Review of an antibody Fv designed against a Leptospira anti-sigma factor antagonist

Target sequence: MSGKERVVISLNYEVLNGDHENLRAFLNSHLEGSPSLVVLDLQEVQVLTSIALGALVAFANRLRSQGTRLETVNVSPKLLEIIKIVSLDQTLGIR

Starting Fv: VH: EVQLVQSGAEVKKPGESLKISCKGSGYSYGDNVIGWVRQMPGKGLEWMGIIYIGLSRTRYSPSFQGQVTISADKSITTAYLQWSSLKASDTAMYYCARIDLWSIIIAFDLWGQGTLVTVSS VL: DIVMTQTPLSSPVTLGQPASISCRSSQSLLNSNGFTALSWLQQRPGQPPRLLIYEASNRFSGVPDRFSGSGAGTDFTLKISRVEAEDVGVYYCMQQLQAPWTFGGGTKVEIK

The target site joins a loop and helix around Val47, Thr49, Ser50 and Leu53 to a largely helical stretch from Pro77 to Leu88, where hydrophobic Ile82, Ile85 and Val86 lie beside charged Lys78 and Glu81. Numbering is sequential along each chain. All structures and outcomes here are computed, not measured.

The first trial makes heavy-chain I50S in CDR-H2, where the isoleucine grazes target Ile85. With it in place, the binder is predicted to roughly match the start, which remains the working design. The serine makes no steady contact, light-chain Asn31 loses its hydrogen bond to target Glu81, and light-chain Glu55 comes near that like charge. The isoleucine seems to contribute little.

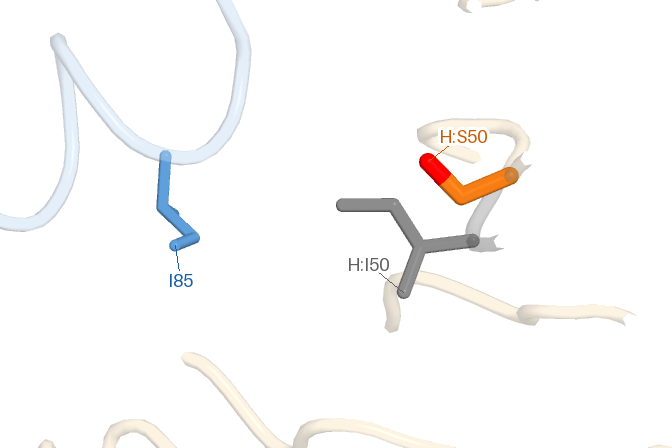
Heavy-chain I50S beside target Ile85, with the old side chain gray, the new one orange and the target blue. Each close-up shows one of several predicted models, with close polar atoms joined by dashes; the description keeps to bonds found in a majority of the models.

The next trial combines heavy-chain Y52M and W102F with light-chain W101I. The original rings pack, respectively, against target Ser50, Leu53 and Val86; Val47 and Thr49; and Ile85. These mutations are predicted to disfavor binding, and no reliable pose emerges. Lost aromatic surface is a plausible cause, though no one mutation can be blamed.

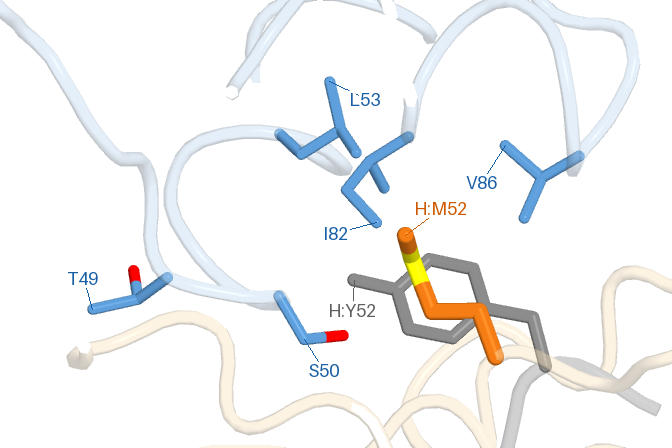
Heavy-chain Y52M near target Ser50, Leu53 and Val86.

Light-chain N31Y replaces the CDR-L1 asparagine that hydrogen-bonds to target Glu81. With it, the modelled complex seems more loosely bound, and its arrangement is uncertain. This lone mutation suggests that a large ring is a poor substitute for the compact amide.

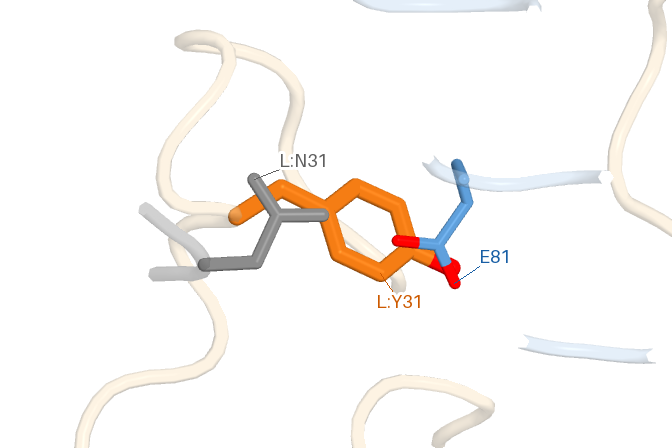
Light-chain N31Y beside target Glu81.

Heavy-chain G30N and D31F come with light-chain F35D. In CDR-H1, the glycine brushes target Ser50, while the aspartate rests against target Thr49 and Ser50 and hydrogen-bonds to that serine's side chain and backbone. The light-chain phenylalanine covers target Pro77 and Lys78. This binder is predicted to fall far below the working design and cannot be placed confidently. Removing the aspartate's hydrogen bonds may be part of the cost.

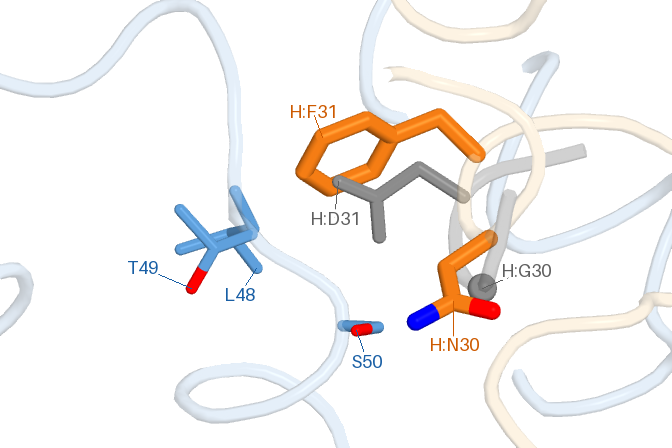
Heavy-chain D31F and G30N near target Leu48, Thr49 and Ser50.

Heavy-chain G30L and V33E are tried with light-chain F35Y. The glycine skims target Ser50, the valine skims target Ile85 and Val86, and the phenylalanine meets target Pro77 and Lys78. With these in place, the binder is expected to underperform the working design badly. No dependable structure results, but a glutamate beside hydrophobic target residues is a reasonable suspect.

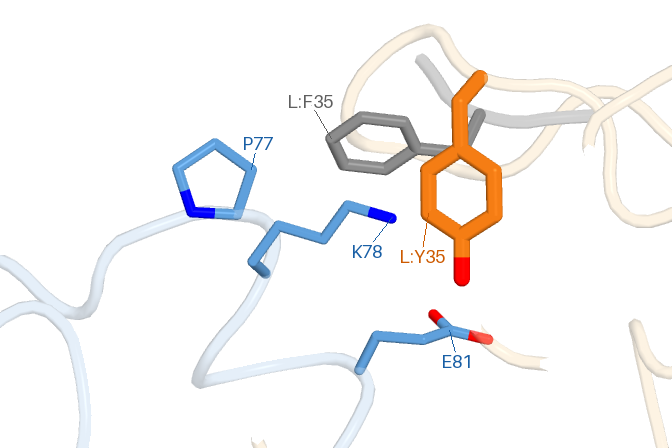
Light-chain F35Y, laid onto the working design's pose, near target Pro77, Lys78 and Glu81.

Heavy-chain I106L alters a CDR-H3 residue lying against target Glu81, Ile82 and Ile85. The mutation is predicted to favor binding and enters the working design. Leucine keeps those contacts and also reaches target Lys78. Moving the branch point one carbon outward probably fits the same hydrophobic bulk better along the helix.

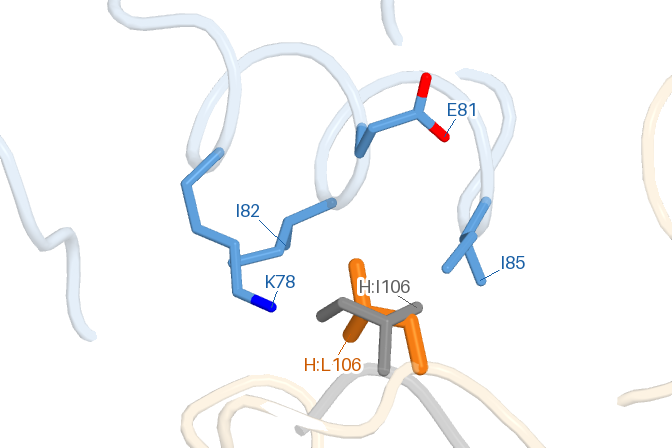
Heavy-chain I106L among target Lys78, Glu81, Ile82 and Ile85.

Next come heavy-chain G30Y and W102Y with light-chain F35V. The glycine still grazes target Ser50, while the tryptophan now rests on target Val47 and the phenylalanine on target Pro77 and Glu81. The modelled complex seems about as tightly bound, so the working design stands. Heavy-chain Tyr102 packs along target Val47 to Thr49 and hydrogen-bonds to that loop's backbone, and heavy-chain Leu55 reaches target Leu53. The other new residues make only glancing contact, and hydrogen bonds to target Lys78 and Lys84 disappear, as does packing on Leu80. Gains and losses may cancel.

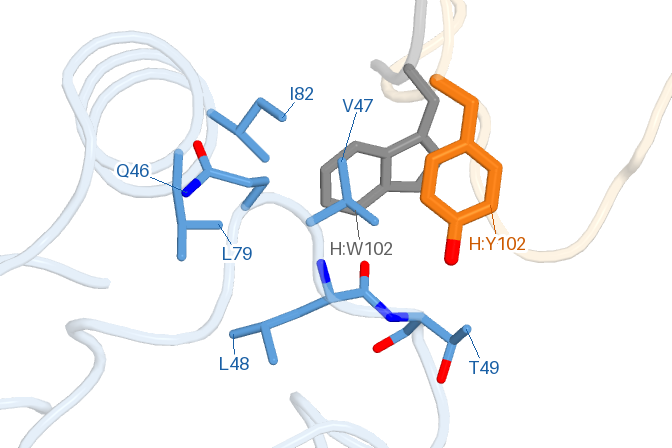
Heavy-chain W102Y beside target Val47, Leu48 and Thr49.

Heavy-chain Y52T and L101I accompany light-chain N33F. The tyrosine contacts target Ser50, Leu53 and Val86, and the leucine target Ile82. The asparagine lies against target Pro77 and Leu80, hydrogen-bonding to the proline's backbone. This binder is predicted to trail the working design by a wide margin, with no settled pose. Threonine probably cannot span the tyrosine's patch, though either companion could matter too.

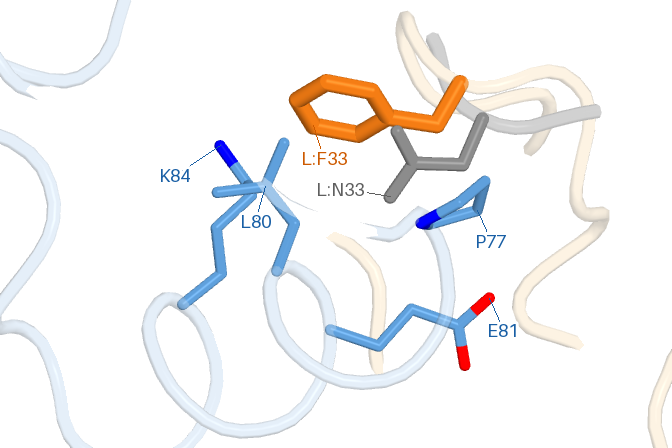
Light-chain N33F near target Pro77, Leu80, Glu81 and Lys84.

Another trial joins heavy-chain S103E to light-chain N33F and W101M. The serine has no steady partner, the asparagine holds target Pro77 and Leu80, and the CDR-L3 tryptophan covers target Ile85. With these in place, the binder is predicted to do far worse than the working design, and its placement is unclear. Suspicion falls on N33F, which removes a hydrogen-bonding amide, but it is not tested alone.

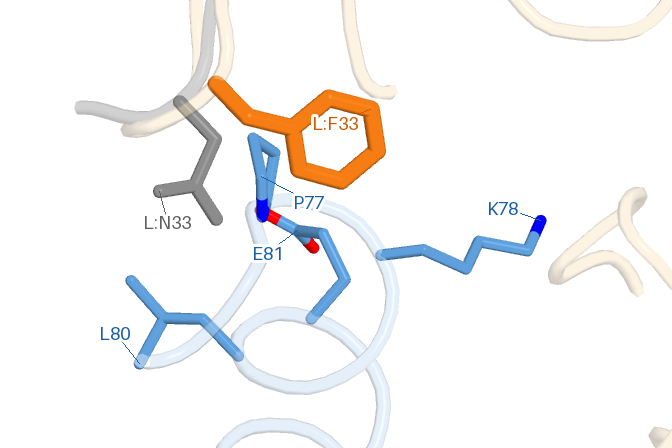
Light-chain N33F, laid onto the working design's pose, near target Pro77, Lys78, Leu80 and Glu81.

Heavy-chain R57I and W102L are combined with light-chain F35I. The CDR-H2 arginine hydrogen-bonds to the backbone of target Val86 and Ser87 and leans on Leu88. The tryptophan meets target Val47, and the phenylalanine target Pro77 and Glu81. Together the mutations are predicted to favor binding strongly, and all are carried forward. Heavy-chain Ile57 keeps the contact with target Leu88 without the hydrogen bonds, the other new side chains only brush the target, and heavy-chain Leu55 gains packing against target Gly54. Smaller aliphatic residues may let the Fv seat better, but the contacts do not explain so large a gain.

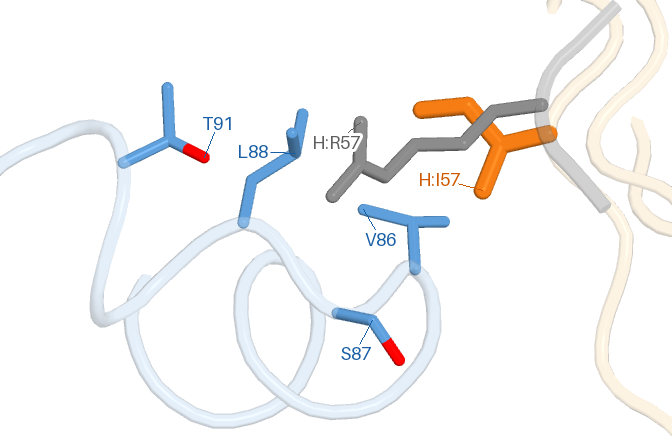
Heavy-chain R57I near target Val86, Ser87 and Leu88.

Heavy-chain G30A and I104L come with light-chain L97F. The glycine and isoleucine lightly touch target Ser50 and Lys78, respectively, and the leucine has no steady contact. With these mutations, the modelled complex seems more tightly bound, and the variant becomes the working design. The backbone of heavy-chain Leu104 hydrogen-bonds to target Lys78, heavy-chain Leu102 settles onto target Thr49, and light-chain Ile35 onto target Pro77 and Lys78. Light-chain Glu55 is also no longer close to target Glu81. The alanine and phenylalanine add no contacts, so the benefit may come from small loop adjustments.

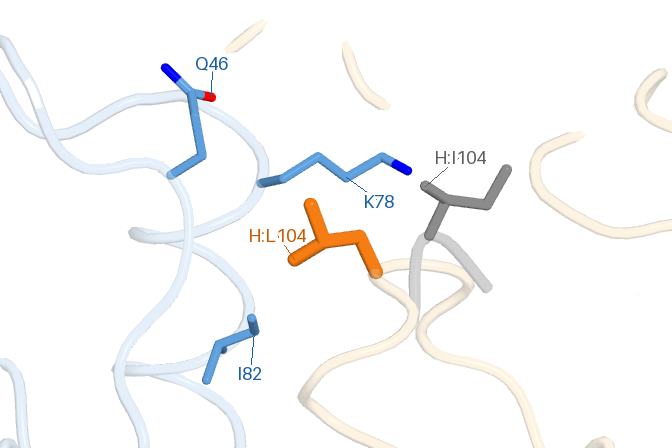
Heavy-chain I104L near target Gln46, Lys78 and Ile82.

Heavy-chain G54L, L55H and L106F change a glycine grazing target Ser50, a leucine on target Leu53 and Gly54, and the leucine spanning target Lys78, Glu81, Ile82 and Ile85. This binder is expected to underperform the working design severely and has no trustworthy pose. Crowding, or a polar histidine on a nonpolar patch, could be responsible.

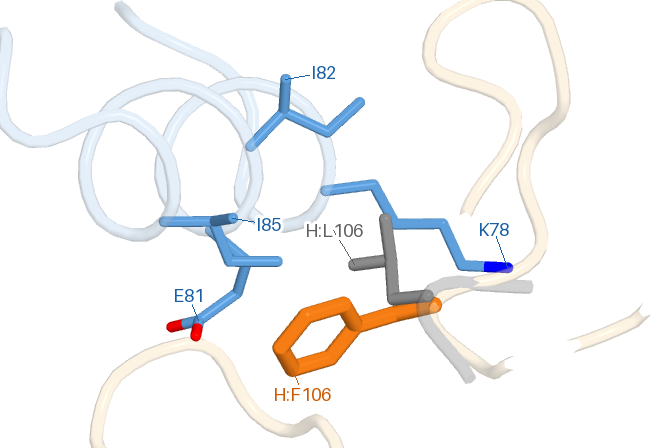
Heavy-chain L106F among target Lys78, Glu81, Ile82 and Ile85.

Heavy-chain L102E is tried with light-chain N31T and Q96Y. The leucine lies on target Val47 and Thr49, the asparagine hydrogen-bonds to target Glu81, and the glutamine has no steady partner. With these in place, the binder is predicted to underperform the working design. The glutamate keeps only target Val47, the threonine touches target Glu81 without the hydrogen bond, and the tyrosine adds no contact. Either loss could explain the decline.

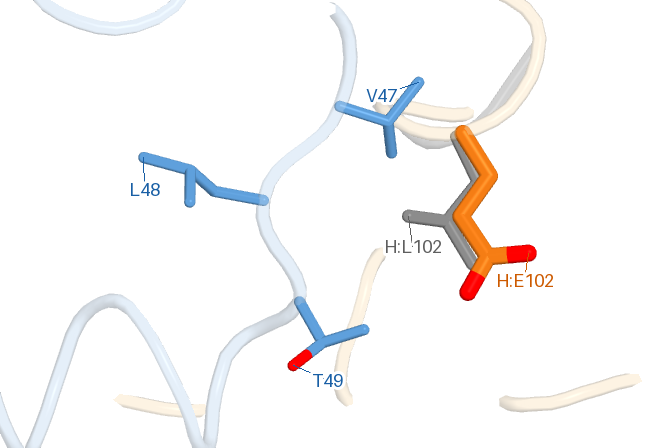
Heavy-chain L102E beside target Val47, Leu48 and Thr49.

Light-chain E55D shortens the CDR-L2 acid that forms a salt bridge with target Lys78. Its predicted influence on binding is about neutral, and it is not kept. The bridge survives, while heavy-chain Leu104 gains packing on target Lys78 and heavy-chain Leu106 loses target Ile85. Either acid appears able to reach the flexible lysine.

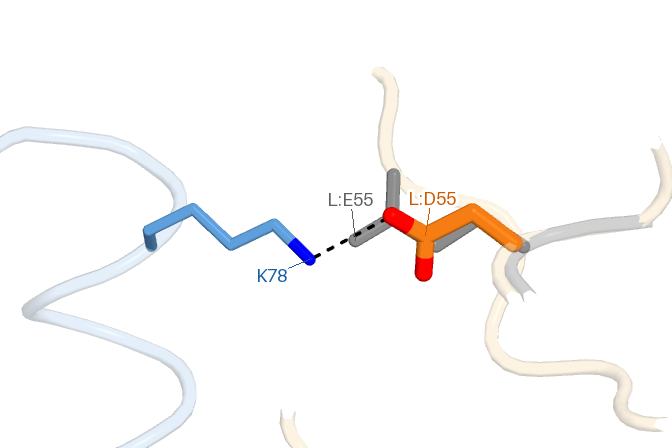
Light-chain E55D beside target Lys78.

Heavy-chain D31W and L101V, with light-chain N31H, replace the aspartate hydrogen-bonded to target Ser50, the leucine on target Ile82 and the asparagine hydrogen-bonded to target Glu81. The modelled complex seems far more loosely bound, with no reliable geometry. As with heavy-chain D31F, trading the small acid for a ring may be costly, although the accompanying mutations cloud that reading.

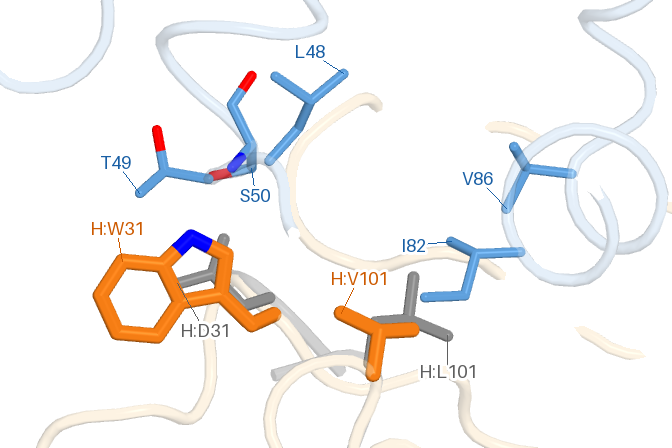
Heavy-chain D31W and L101V near target Thr49, Ser50, Ile82 and Val86.

Heavy-chain A30G, R59I and L106F follow. The alanine brushes target Ser50, the arginine hydrogen-bonds to target Ser87 and the backbone of Lys84 and Ile85, and the leucine spans target Lys78, Glu81, Ile82 and Ile85. This binder is predicted to fall far short of the working design. The glycine and phenylalanine keep their predecessors' partners, whereas the isoleucine only packs against target Val86. Losing the arginine's hydrogen bonds is the most visible explanation, but a poorly fitting phenylalanine cannot be excluded.

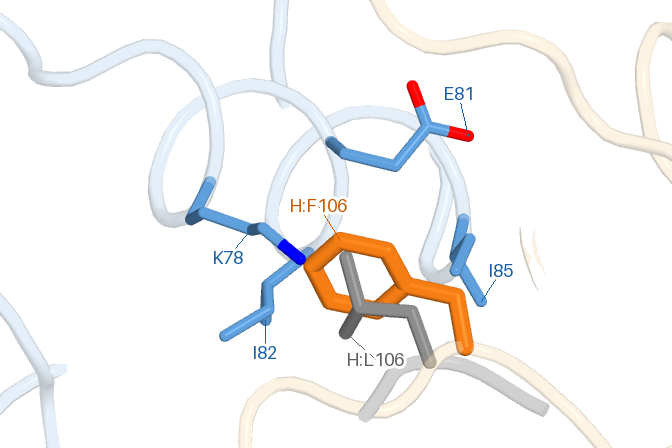
Heavy-chain L106F beside target Lys78, Glu81, Ile82 and Ile85.

Heavy-chain I50Y and Y52R accompany light-chain E55L. The isoleucine skims target Ile85, the tyrosine covers target Ser50, Leu53 and Val86, and the glutamate pairs with target Lys78. With these in place, the binder is predicted to do far worse than the working design, and its pose is unresolved. Placing a charge on a largely nonpolar patch and removing the salt bridge may both contribute.

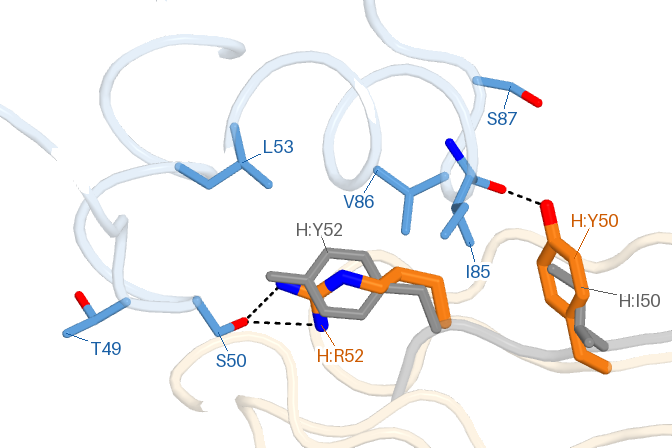
Heavy-chain Y52R and I50Y near target Ser50, Leu53, Ile85 and Val86.

The best design carries heavy-chain G30A, R57I, W102L, I104L and I106L with light-chain F35I and L97F. It is predicted to bind far better than the start, and its interface is modelled with confidence.

Best design: VH: EVQLVQSGAEVKKPGESLKISCKGSGYSYADNVIGWVRQMPGKGLEWMGIIYIGLSITRYSPSFQGQVTISADKSITTAYLQWSSLKASDTAMYYCARIDLLSLILAFDLWGQGTLVTVSS VL: DIVMTQTPLSSPVTLGQPASISCRSSQSLLNSNGITALSWLQQRPGQPPRLLIYEASNRFSGVPDRFSGSGAGTDFTLKISRVEAEDVGVYYCMQQFQAPWTFGGGTKVEIK

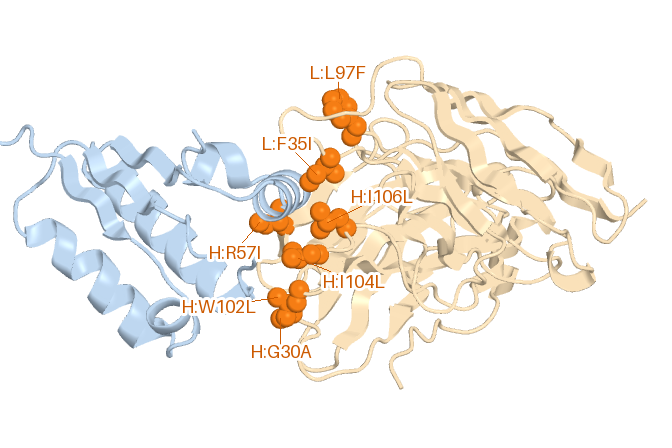
The whole final complex, with the target pale blue, the binder pale orange and side chains that differ from the start as orange spheres.

The predictions favor a hydrophobic center edged by polar contacts. Leucine at heavy-chain 106, along the target helix from Lys78 to Ile85, is the only gain traced to a single mutation. Around it, the best design retains heavy-chain Tyr52 on target Leu53 and Val86, heavy-chain Leu55 on target Leu53 and Gly54, heavy-chain Leu101 on target Ile82, and light-chain Trp101 on target Ile85. Aliphatic residues at heavy-chain 57 and 102 and light-chain 35 are favored as a group, as are heavy-chain Ala30 and Leu104 with light-chain Phe97.

At the edges, the predictions favor keeping heavy-chain Asp31 for target Ser50, heavy-chain Arg59 for the target backbone at Lys84 and Ile85, light-chain Asn31 for target Glu81, light-chain Asn33 beside target Pro77, and either acid at light-chain 55 for target Lys78. They discourage rings in place of those small polar residues or heavy-chain Leu106, replacement of heavy-chain Tyr52, and new charges facing hydrophobic surface. Apart from light-chain N31Y, these cautions rest on combined mutations and remain tentative for any one position.